The target is a DUF1508 domain-containing protein from Betaproteobacteria.

Target sequence: MSASFQLKKSVDGQFYFSLRAADGLSVLRSETYTTLASARNGIESVRKNAGTESRYAFEKSANGKSYFNLKAANGQIIGSSPLYADPNGAKQAADTVRHHAATAPVHDA

Starting nanobody, numbered sequentially rather than by an antibody scheme: QLQLVESGGGLVQAGGSMRLSCAASRNIATASVGWHRQAPGKQRELVAKIFGGSTDYADSVKGRFTISRDNTKNTVYLQMNSLKVEDTAVYYCAAYVMSLGEIYWGQGTQVTVSS

Predicted complex (target, then binder):
């Protein structure tokens, strides 16, 4: 059971990362970054903040699906979960991030 | 589904100013939003990006262009000052929505800078 960060290049030439749970499903996606170094700094920010419950904001999408945002101490959103059909999916994804992000390895794509 | 509509383009003299708008069909407060441009015969390039309180600019436009967001209107703006003939291009708005994992593109708006 091993969660990992996936560091990827987007179609517009920018960089982003996701955190995948052990089942291979993404539980957190980053914004895009113009440099690889900034994306790596974003991963470290997730590691630093993932253990703090108050950094998670649970939300509803326009279609009523559930997700969360993970925030840094300054309130900046540093990642978002996928959309889930109900709140329990979002809560389980947040639990994965909270328990595993600090130690998850980084795989370059 | 997210729709993006650009407006504000047109003809302007070199040294002039122009503001582009990108109106989204729904809330984009948590999206990473960028302006790209494509000049004739060139590849599309990222010009400016905004995500939360962070902005980033291509070197060719730093100090002249400003990206901003009004979340109450679901609209992102590109203020373009000190325009040069080289800024002539079709300008496209793009939004990356982290929870969807997708990039959405507008139709583009033409900006023509004449000497």
């Amino acid at each position: 059971m091993s969660a990992s960060f996936q560091l990827k290049k987007s179609v517009d030439g920018q960089f982003y990362f996701s955190l995948r749970a052990a089942d291979g499903l993404s539980v957190l996606r980053s914004e895009t970054y113009t440099t690889l170094a900034s994306a790596r700094n974003g991963i470290e920010s997730v590691r630093k903040n993932a253990g703090t419950e108050s950094r998670y904001a649970f939300e509803k999408s326009a279609n009523g699906k559930s997700y969360f945002n993970l925030k840094a101490a300054n309130g900046q959103i540093i990642g978002s979960s996928p959309l889930y059909a109900d709140p329990n999916g979002a809560k389980q994804a947040a639990d994965t991030v909270r328990h595993h992000a600090a130690t998850a390895p980084v795989h370059d794509a | 589904q997210l729709q993006l509509v650009e407006s504000g383009g047109g003809l302007v003299q070199a040294g002039g100013s122009m503001r582009l708008s990108c109106a989204a069909s729904r809330n984009i407060a948590t999206a990473s939003v960028g302006w790209h441009r494509q000049a004739p015969g060139k590849q599309r390039e990222l010009v400016a990006k905004i995500f939360g309180g962070s902005t980033d600019y291509a070197d060719s436009v730093k100090g002249r262009f400003t990206i901003s967001r009004d979340n109450t209107k679901n609209t992102v703006y590109l203020q373009m000052n000190s325009l040069k003939v080289e800024d002539t291009a079709v300008y496209y708005c793009a939004a990356y929505v982290m929870s969807l994992g997708e990039i959405y593109w507008g139709q583009g708006t033409q900006v023509t800078v004449s000497s």

Every structure and binding outcome described here is a computational prediction, not a measurement.

## Variant 1: Met98 to Asn

Met98, in the binder's CDR3, lies against target Ser30, Glu31 and Gly79, and its backbone hydrogen-bonds to target Arg29. The Asn variant is predicted to engage the target less strongly than the parent sequence does. It has no reliable pose to inspect, but a short, polar amide probably cannot cover the surface that methionine does.

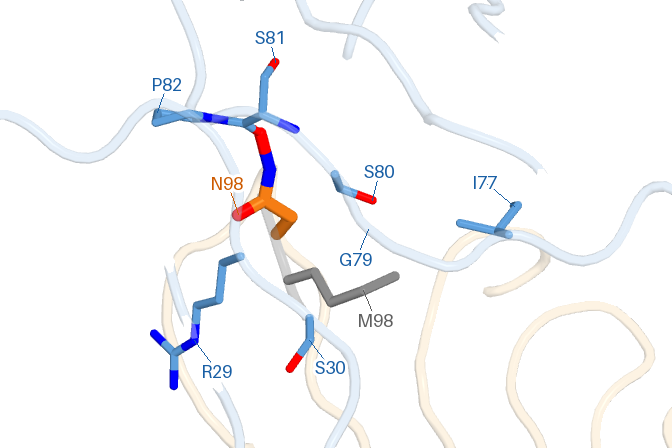
Met98 to Asn near target Arg29, Ser30 and Gly79, with the old side chain gray, the new one orange and target residues blue. Here and below, any dashes link polar atoms that lie close in one sampled model; only those that persist from model to model count as bonds in the text.

## Variant 2: Ser32 to Thr

Binder Ser32, in CDR1, hydrogen-bonds to the target's Thr32. If the serine becomes threonine, the parent sequence is expected to remain the better binder. The variant cannot be placed with confidence. Since the hydroxyl is retained, the added methyl group may be what fits poorly.

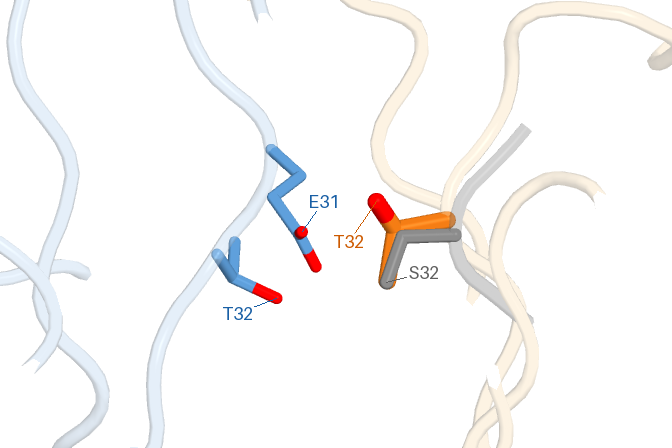
Binder Ser32 to Thr, beside target Glu31 and Thr32.

## Variant 3: Phe51 to Lys

Phe51, in CDR2, rests on target Glu31 and Ile77. Upon the change to Lys, the complex is predicted to form less readily, and no dependable pose emerges. Although lysine could in principle pair with Glu31, the broad face of a ring may be worth more here than a charge.

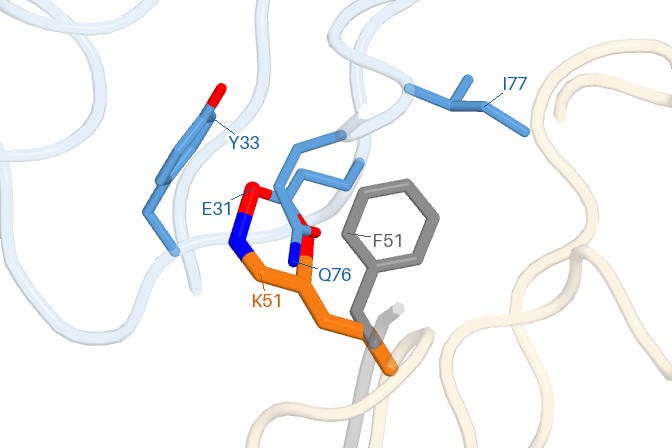
Phe51 to Lys, with target Glu31, Tyr33, Gln76 and Ile77.

## Variant 4: Tyr96 to Ser

Tyr96, in CDR3, sits against target Thr32. Predicted affinity for the Ser variant goes down. The modelled arrangement is too uncertain to read, but serine presumably falls short of the surface that the tyrosine ring reaches.

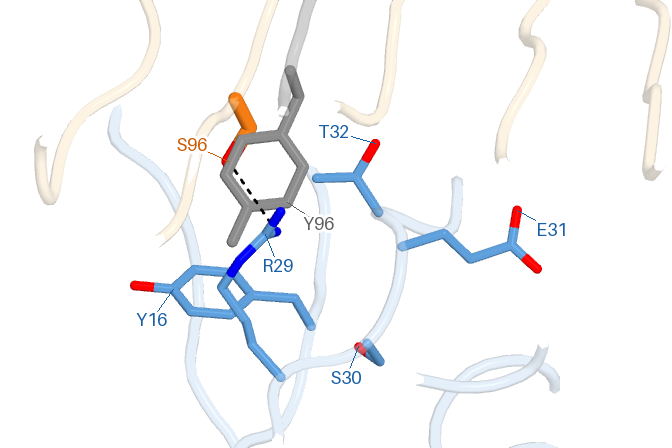
Tyr96 to Ser, with target Ser30, Glu31 and Thr32.

## Variant 5: Leu100 to Glu

Leu100, in CDR3, makes a hydrophobic contact with target Leu83. The Glu variant is modelled as engaging the target more strongly than the parent sequence does, and it becomes the new parent.

Glu100 gives up the Leu83 contact and hydrogen-bonds through its backbone to target Arg29, while binder Met98 loses touch with target Gly79. A negative charge near arginine may help, but no salt bridge appears, so that explanation is tentative.

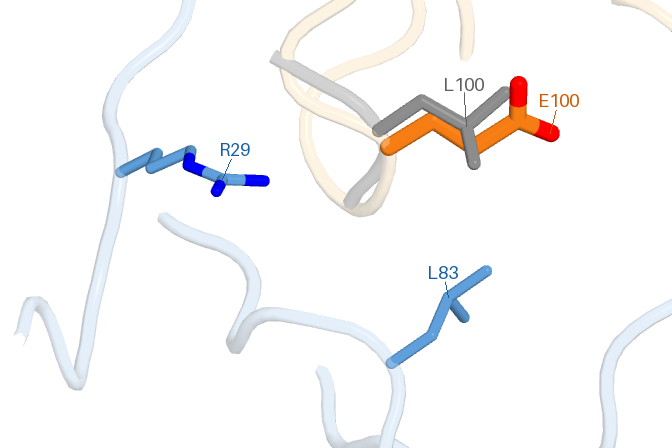
Leu100 to Glu, with target Arg29 and Leu83.

## Variant 6: Gly53 to Thr and Asp56 to Tyr

Both positions are in CDR2. Gly53 only grazes target Gln76, while Asp56 touches and hydrogen-bonds to target Thr34. With both changes made, the parent sequence is outperformed in the prediction, so both are carried forward.

Thr53 still only grazes Gln76, and Tyr56 lies against Thr34 without the hydrogen bond. Elsewhere, binder Lys49 gains hydrogen bonds to target Gln14 and Thr32, binder Met98 regains target Gly79, and binder Ser32 loses its bond to target Thr32. The benefit may come from this wider adjustment, and neither change can be credited alone.

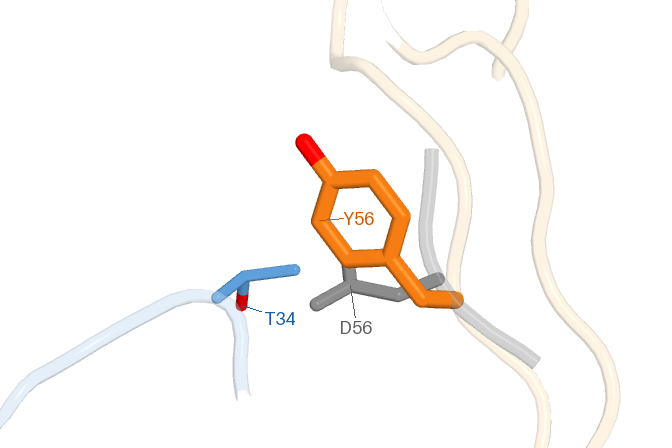
Asp56 to Tyr, beside target Thr34.

## Variant 7: Lys49 to Thr and Gly52 to Gln

In CDR2, Lys49 forms a salt bridge with target Glu31 and hydrogen-bonds to target Gln14 and Thr32, including the latter's backbone. Gly52 scarcely reaches target Gln76. Upon these changes, the modelled complex forms far less readily, with no trustworthy pose. Threonine is too short and lacks the charge to replace lysine's network, a plausible cause, though this variant alone cannot separate the two changes.

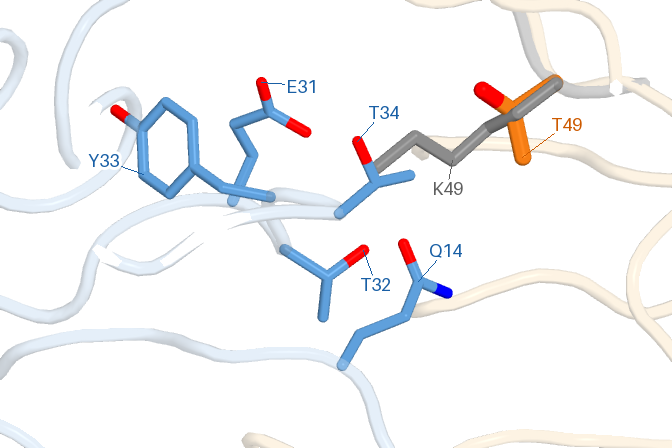
Lys49 to Thr, laid onto the parent's pose, with target Gln14, Glu31 and Thr32.

## Variant 8: Gly52 to Gln

Here Gly52, with its marginal contact to target Gln76, changes while binder Lys49 stays. Predicted affinity goes up, and this variant becomes the parent sequence.

Gln52 lies against target Gln76 and Ile77 and hydrogen-bonds to the Ile77 backbone. Binder Thr53 gains a bond to Gln76, while binder Phe51 lets go of both target residues. Glutamine seems to supply the reach and polar groups needed to hold this loop. The comparison also points to Lys49 to Thr as the damaging change in variant 7.

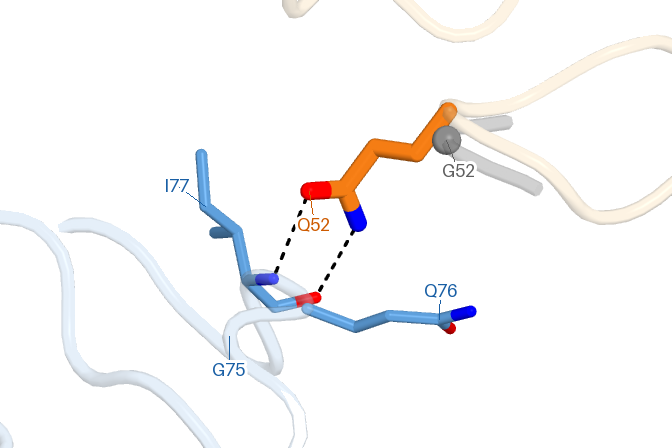
Gly52 to Gln, with target Gly75, Gln76 and Ile77.

## Variant 9: Phe51 to Tyr

Binder Phe51 now rests only on target Glu31. The Tyr variant is predicted to engage the target about as strongly as the parent sequence, which is retained. Tyr51 keeps the Glu31 contact and adds a hydrogen bond to the backbone of target Ile77. That bond may merely repay the cost of taking a hydroxyl out of water.

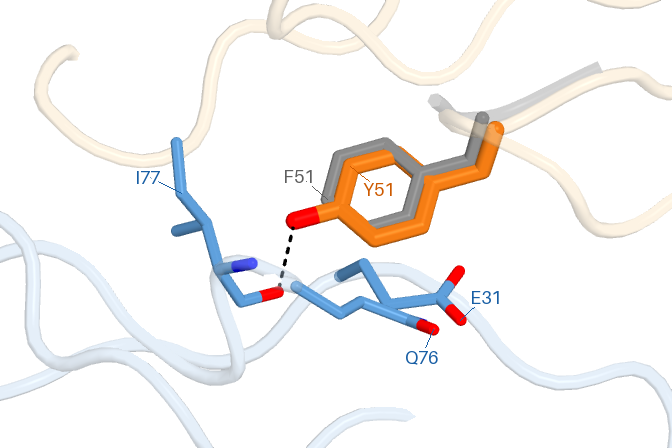
Phe51 to Tyr, with target Glu31, Gln76 and Ile77.

## Variant 10: Thr30 to Met and Ser32 to Lys

In CDR1, Thr30 contacts target Ile77, and Ser32 now just brushes target Glu31 and Thr32. If both changes go ahead, the parent sequence is expected to be the better binder by far. No reliable pose is found. Crowding by the longer side chains would fit the earlier result at binder position 32, but either change could be responsible.

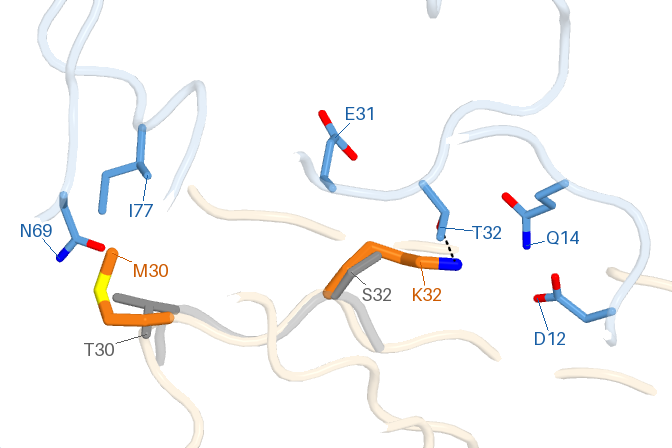
Thr30 to Met and Ser32 to Lys, with target Glu31, Thr32 and Ile77.

## Variant 11: Phe51 to Arg and Ser99 to Pro

Binder Phe51 touches target Glu31. Ser99, in CDR3, lies against target Tyr67 and Leu83, and its backbone hydrogen-bonds to target Arg29 and the Leu83 backbone. Upon the two changes, the complex is predicted to form far less readily.

Arg51 contacts target Tyr33 and forms a salt bridge with Glu31, but binder Lys49 loses its own. Pro99 keeps the packing but neither backbone bond, consistent with proline's constrained ring and missing amide hydrogen. Binder Met98 also loses its bond to Arg29, although binder Tyr96 gains one. Competition for Glu31 and a disturbed CDR3 backbone may both contribute.

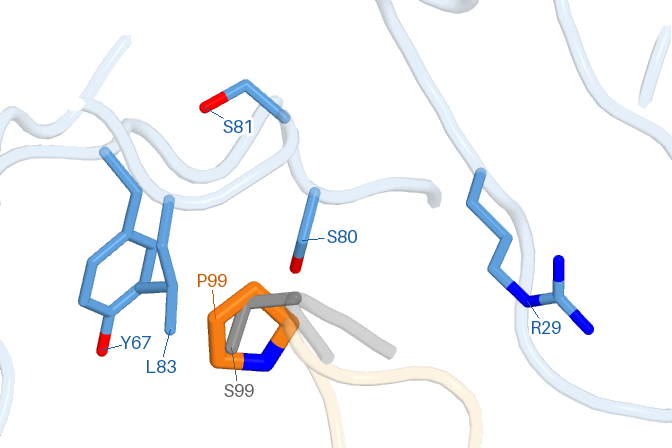
Ser99 to Pro, with target Arg29, Tyr67 and Leu83.

## Variant 12: Tyr96 to Gln

Binder Tyr96 now lies across target Glu31 and Thr32 and hydrogen-bonds to the backbone of target Ser30. Predicted affinity for the Gln variant falls sharply.

Gln96 hardly reaches Thr32, and binder Met98 and Ser99 lose their backbone bonds to the target. New contacts from binder Ser54 to target Gln76 and from Met98 to target Ile77 do not compensate. Together with the serine result, this suggests that the ring helps seat CDR3.

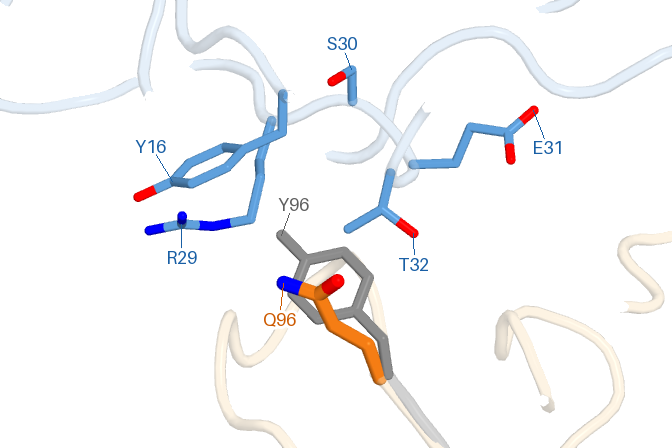
Tyr96 to Gln, with target Arg29, Ser30, Glu31 and Thr32.

## Variant 13: Thr30 to Ile and Met98 to Ser

Binder Thr30 touches target Ile77, while binder Met98 covers target Ser30 and Glu31 and bonds through its backbone to target Arg29. This variant is computed to engage the target less strongly than the parent sequence does.

Ile30 keeps the Ile77 contact. Ser98 retains the backbone bond, leans on Arg29 and hydrogen-bonds to target Ser80, but leaves Ser30 and Glu31. Binder Ser99 also stops packing against target Leu83. Lost packing is a likely cause, though the changes are not tested separately.

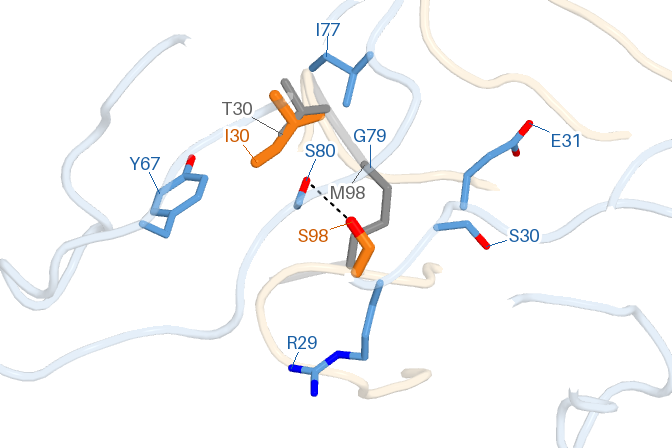
Thr30 to Ile and Met98 to Ser, with target Arg29, Ser30, Glu31, Ile77 and Ser80.

## Variant 14: Ser99 to Met

Binder Ser99 touches target Tyr67 and Leu83, with backbone bonds to target Arg29 and Leu83. If it becomes Met, the parent sequence is roughly matched in predicted binding, and the change is not kept.

Met99 preserves all these contacts, suggesting that the backbone does much of the work here. Binder Tyr96 loses its bond to target Ser30 at no evident cost, so its ring may matter more than its hydroxyl.

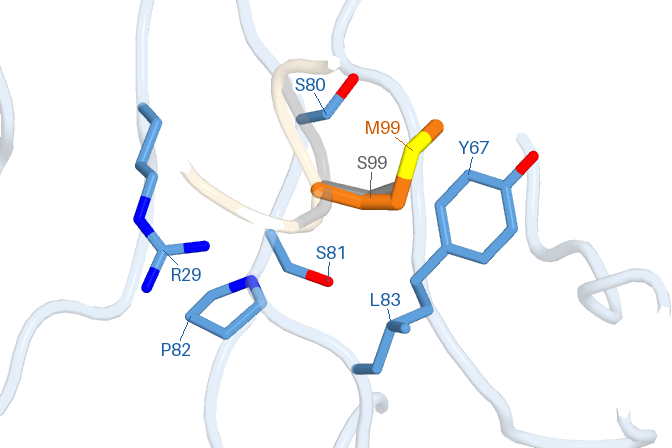
Ser99 to Met, with target Arg29, Tyr67 and Leu83.

## Variant 15: Phe51 to His and Met98 to Leu

Both binder residues touch target Glu31, and Met98 also contacts target Ser30 and Arg29. Upon these changes, the modelled complex forms far less readily.

His51 keeps Glu31 and adds hydrogen bonds to target Gln76 and Ile77, and binder Ser54 also bonds to Gln76. Leu98 lies against target Ser30, Glu31, Gly79 and Ser80 but loses the backbone bond to Arg29, while binder Ser99 loses its bond to target Leu83. Branched leucine may displace the CDR3 backbone, though histidine could share the blame. Extra contacts do not guarantee a better design.

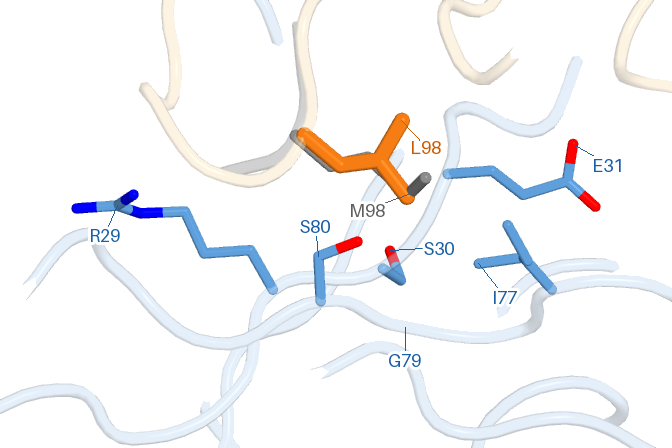
Met98 to Leu, with target Arg29, Ser30, Glu31, Gly79 and Ser80.

## Variant 16: Tyr56 to Gln and Ser99 to Gln

Binder Tyr56 rests on target Thr34, and binder Ser99 meets target Arg29, Tyr67 and Leu83. Predicted affinity stays about the same, so the parent sequence stands.

Gln56 keeps the Thr34 contact and adds a hydrogen bond. Gln99 touches and bonds to target Ser80 but loses the Leu83 backbone bond. Binder Phe51 regains target Ile77, while binder Lys49 and Thr53 lose hydrogen bonds. The gains and losses appear to cancel.

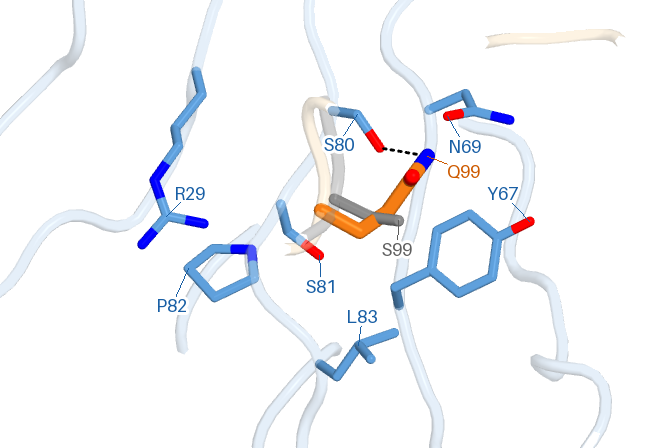
Ser99 to Gln, with target Arg29, Tyr67, Ser80 and Leu83.

## Variant 17: Ser99 to Leu

Binder Ser99 sits beside target Tyr67 and Leu83, both potential partners for a hydrophobic side chain. The Leu variant is predicted to engage the target less strongly than the parent sequence does.

Leu99 keeps that packing and the bond to target Arg29 but loses the Leu83 backbone bond, and binder Thr30 leaves target Ile77. Since unbranched methionine and glutamine are tolerated, leucine's branching may be the difficulty.

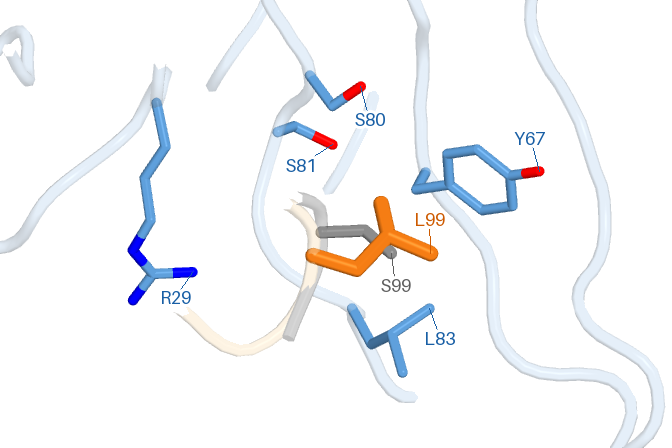
Ser99 to Leu, with target Arg29, Tyr67 and Leu83.

## What the predictions favor

The best design is variant 8, carrying Gly52 to Gln, Gly53 to Thr, Asp56 to Tyr and Leu100 to Glu. Its predicted binding is far better than that of the starting nanobody, and its interface is modelled with moderate confidence.

Final sequence: QLQLVESGGGLVQAGGSMRLSCAASRNIATASVGWHRQAPGKQRELVAKIFQTSTYYADSVKGRFTISRDNTKNTVYLQMNSLKVEDTAVYYCAAYVMSEGEIYWGQGTQVTVSS

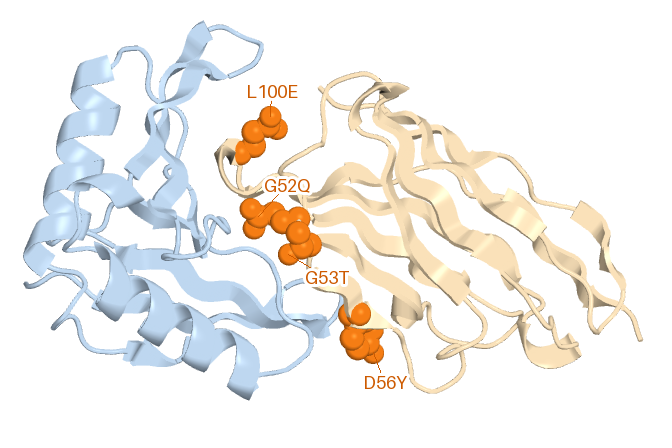
The final complex, with the target pale blue, the binder pale orange and side chains that differ from the start as orange spheres.

In the binder's CDR2, the predictions favor Lys49 for the salt bridge to target Glu31, Phe or Tyr at 51, and Gln52 reaching target Gln76 and Ile77. Thr53 and Tyr56 are supported only as a pair. In CDR3, they favor a tyrosine ring at 96, flexible Met98, Glu over Leu at 100, and an unbranched residue at 99 that lets the backbone approach target Arg29 and Leu83.

They argue against shortening binder Lys49, Tyr96 or Met98, enlarging Ser32, or placing a positive charge at 51 or leucine at 99. Leu98 and Pro99 are also suspect, though each appears only alongside another change. Overall, the predictions favor added contacts that leave the Lys49 salt bridge and the backbone bonds of binder residues 98 and 99 intact.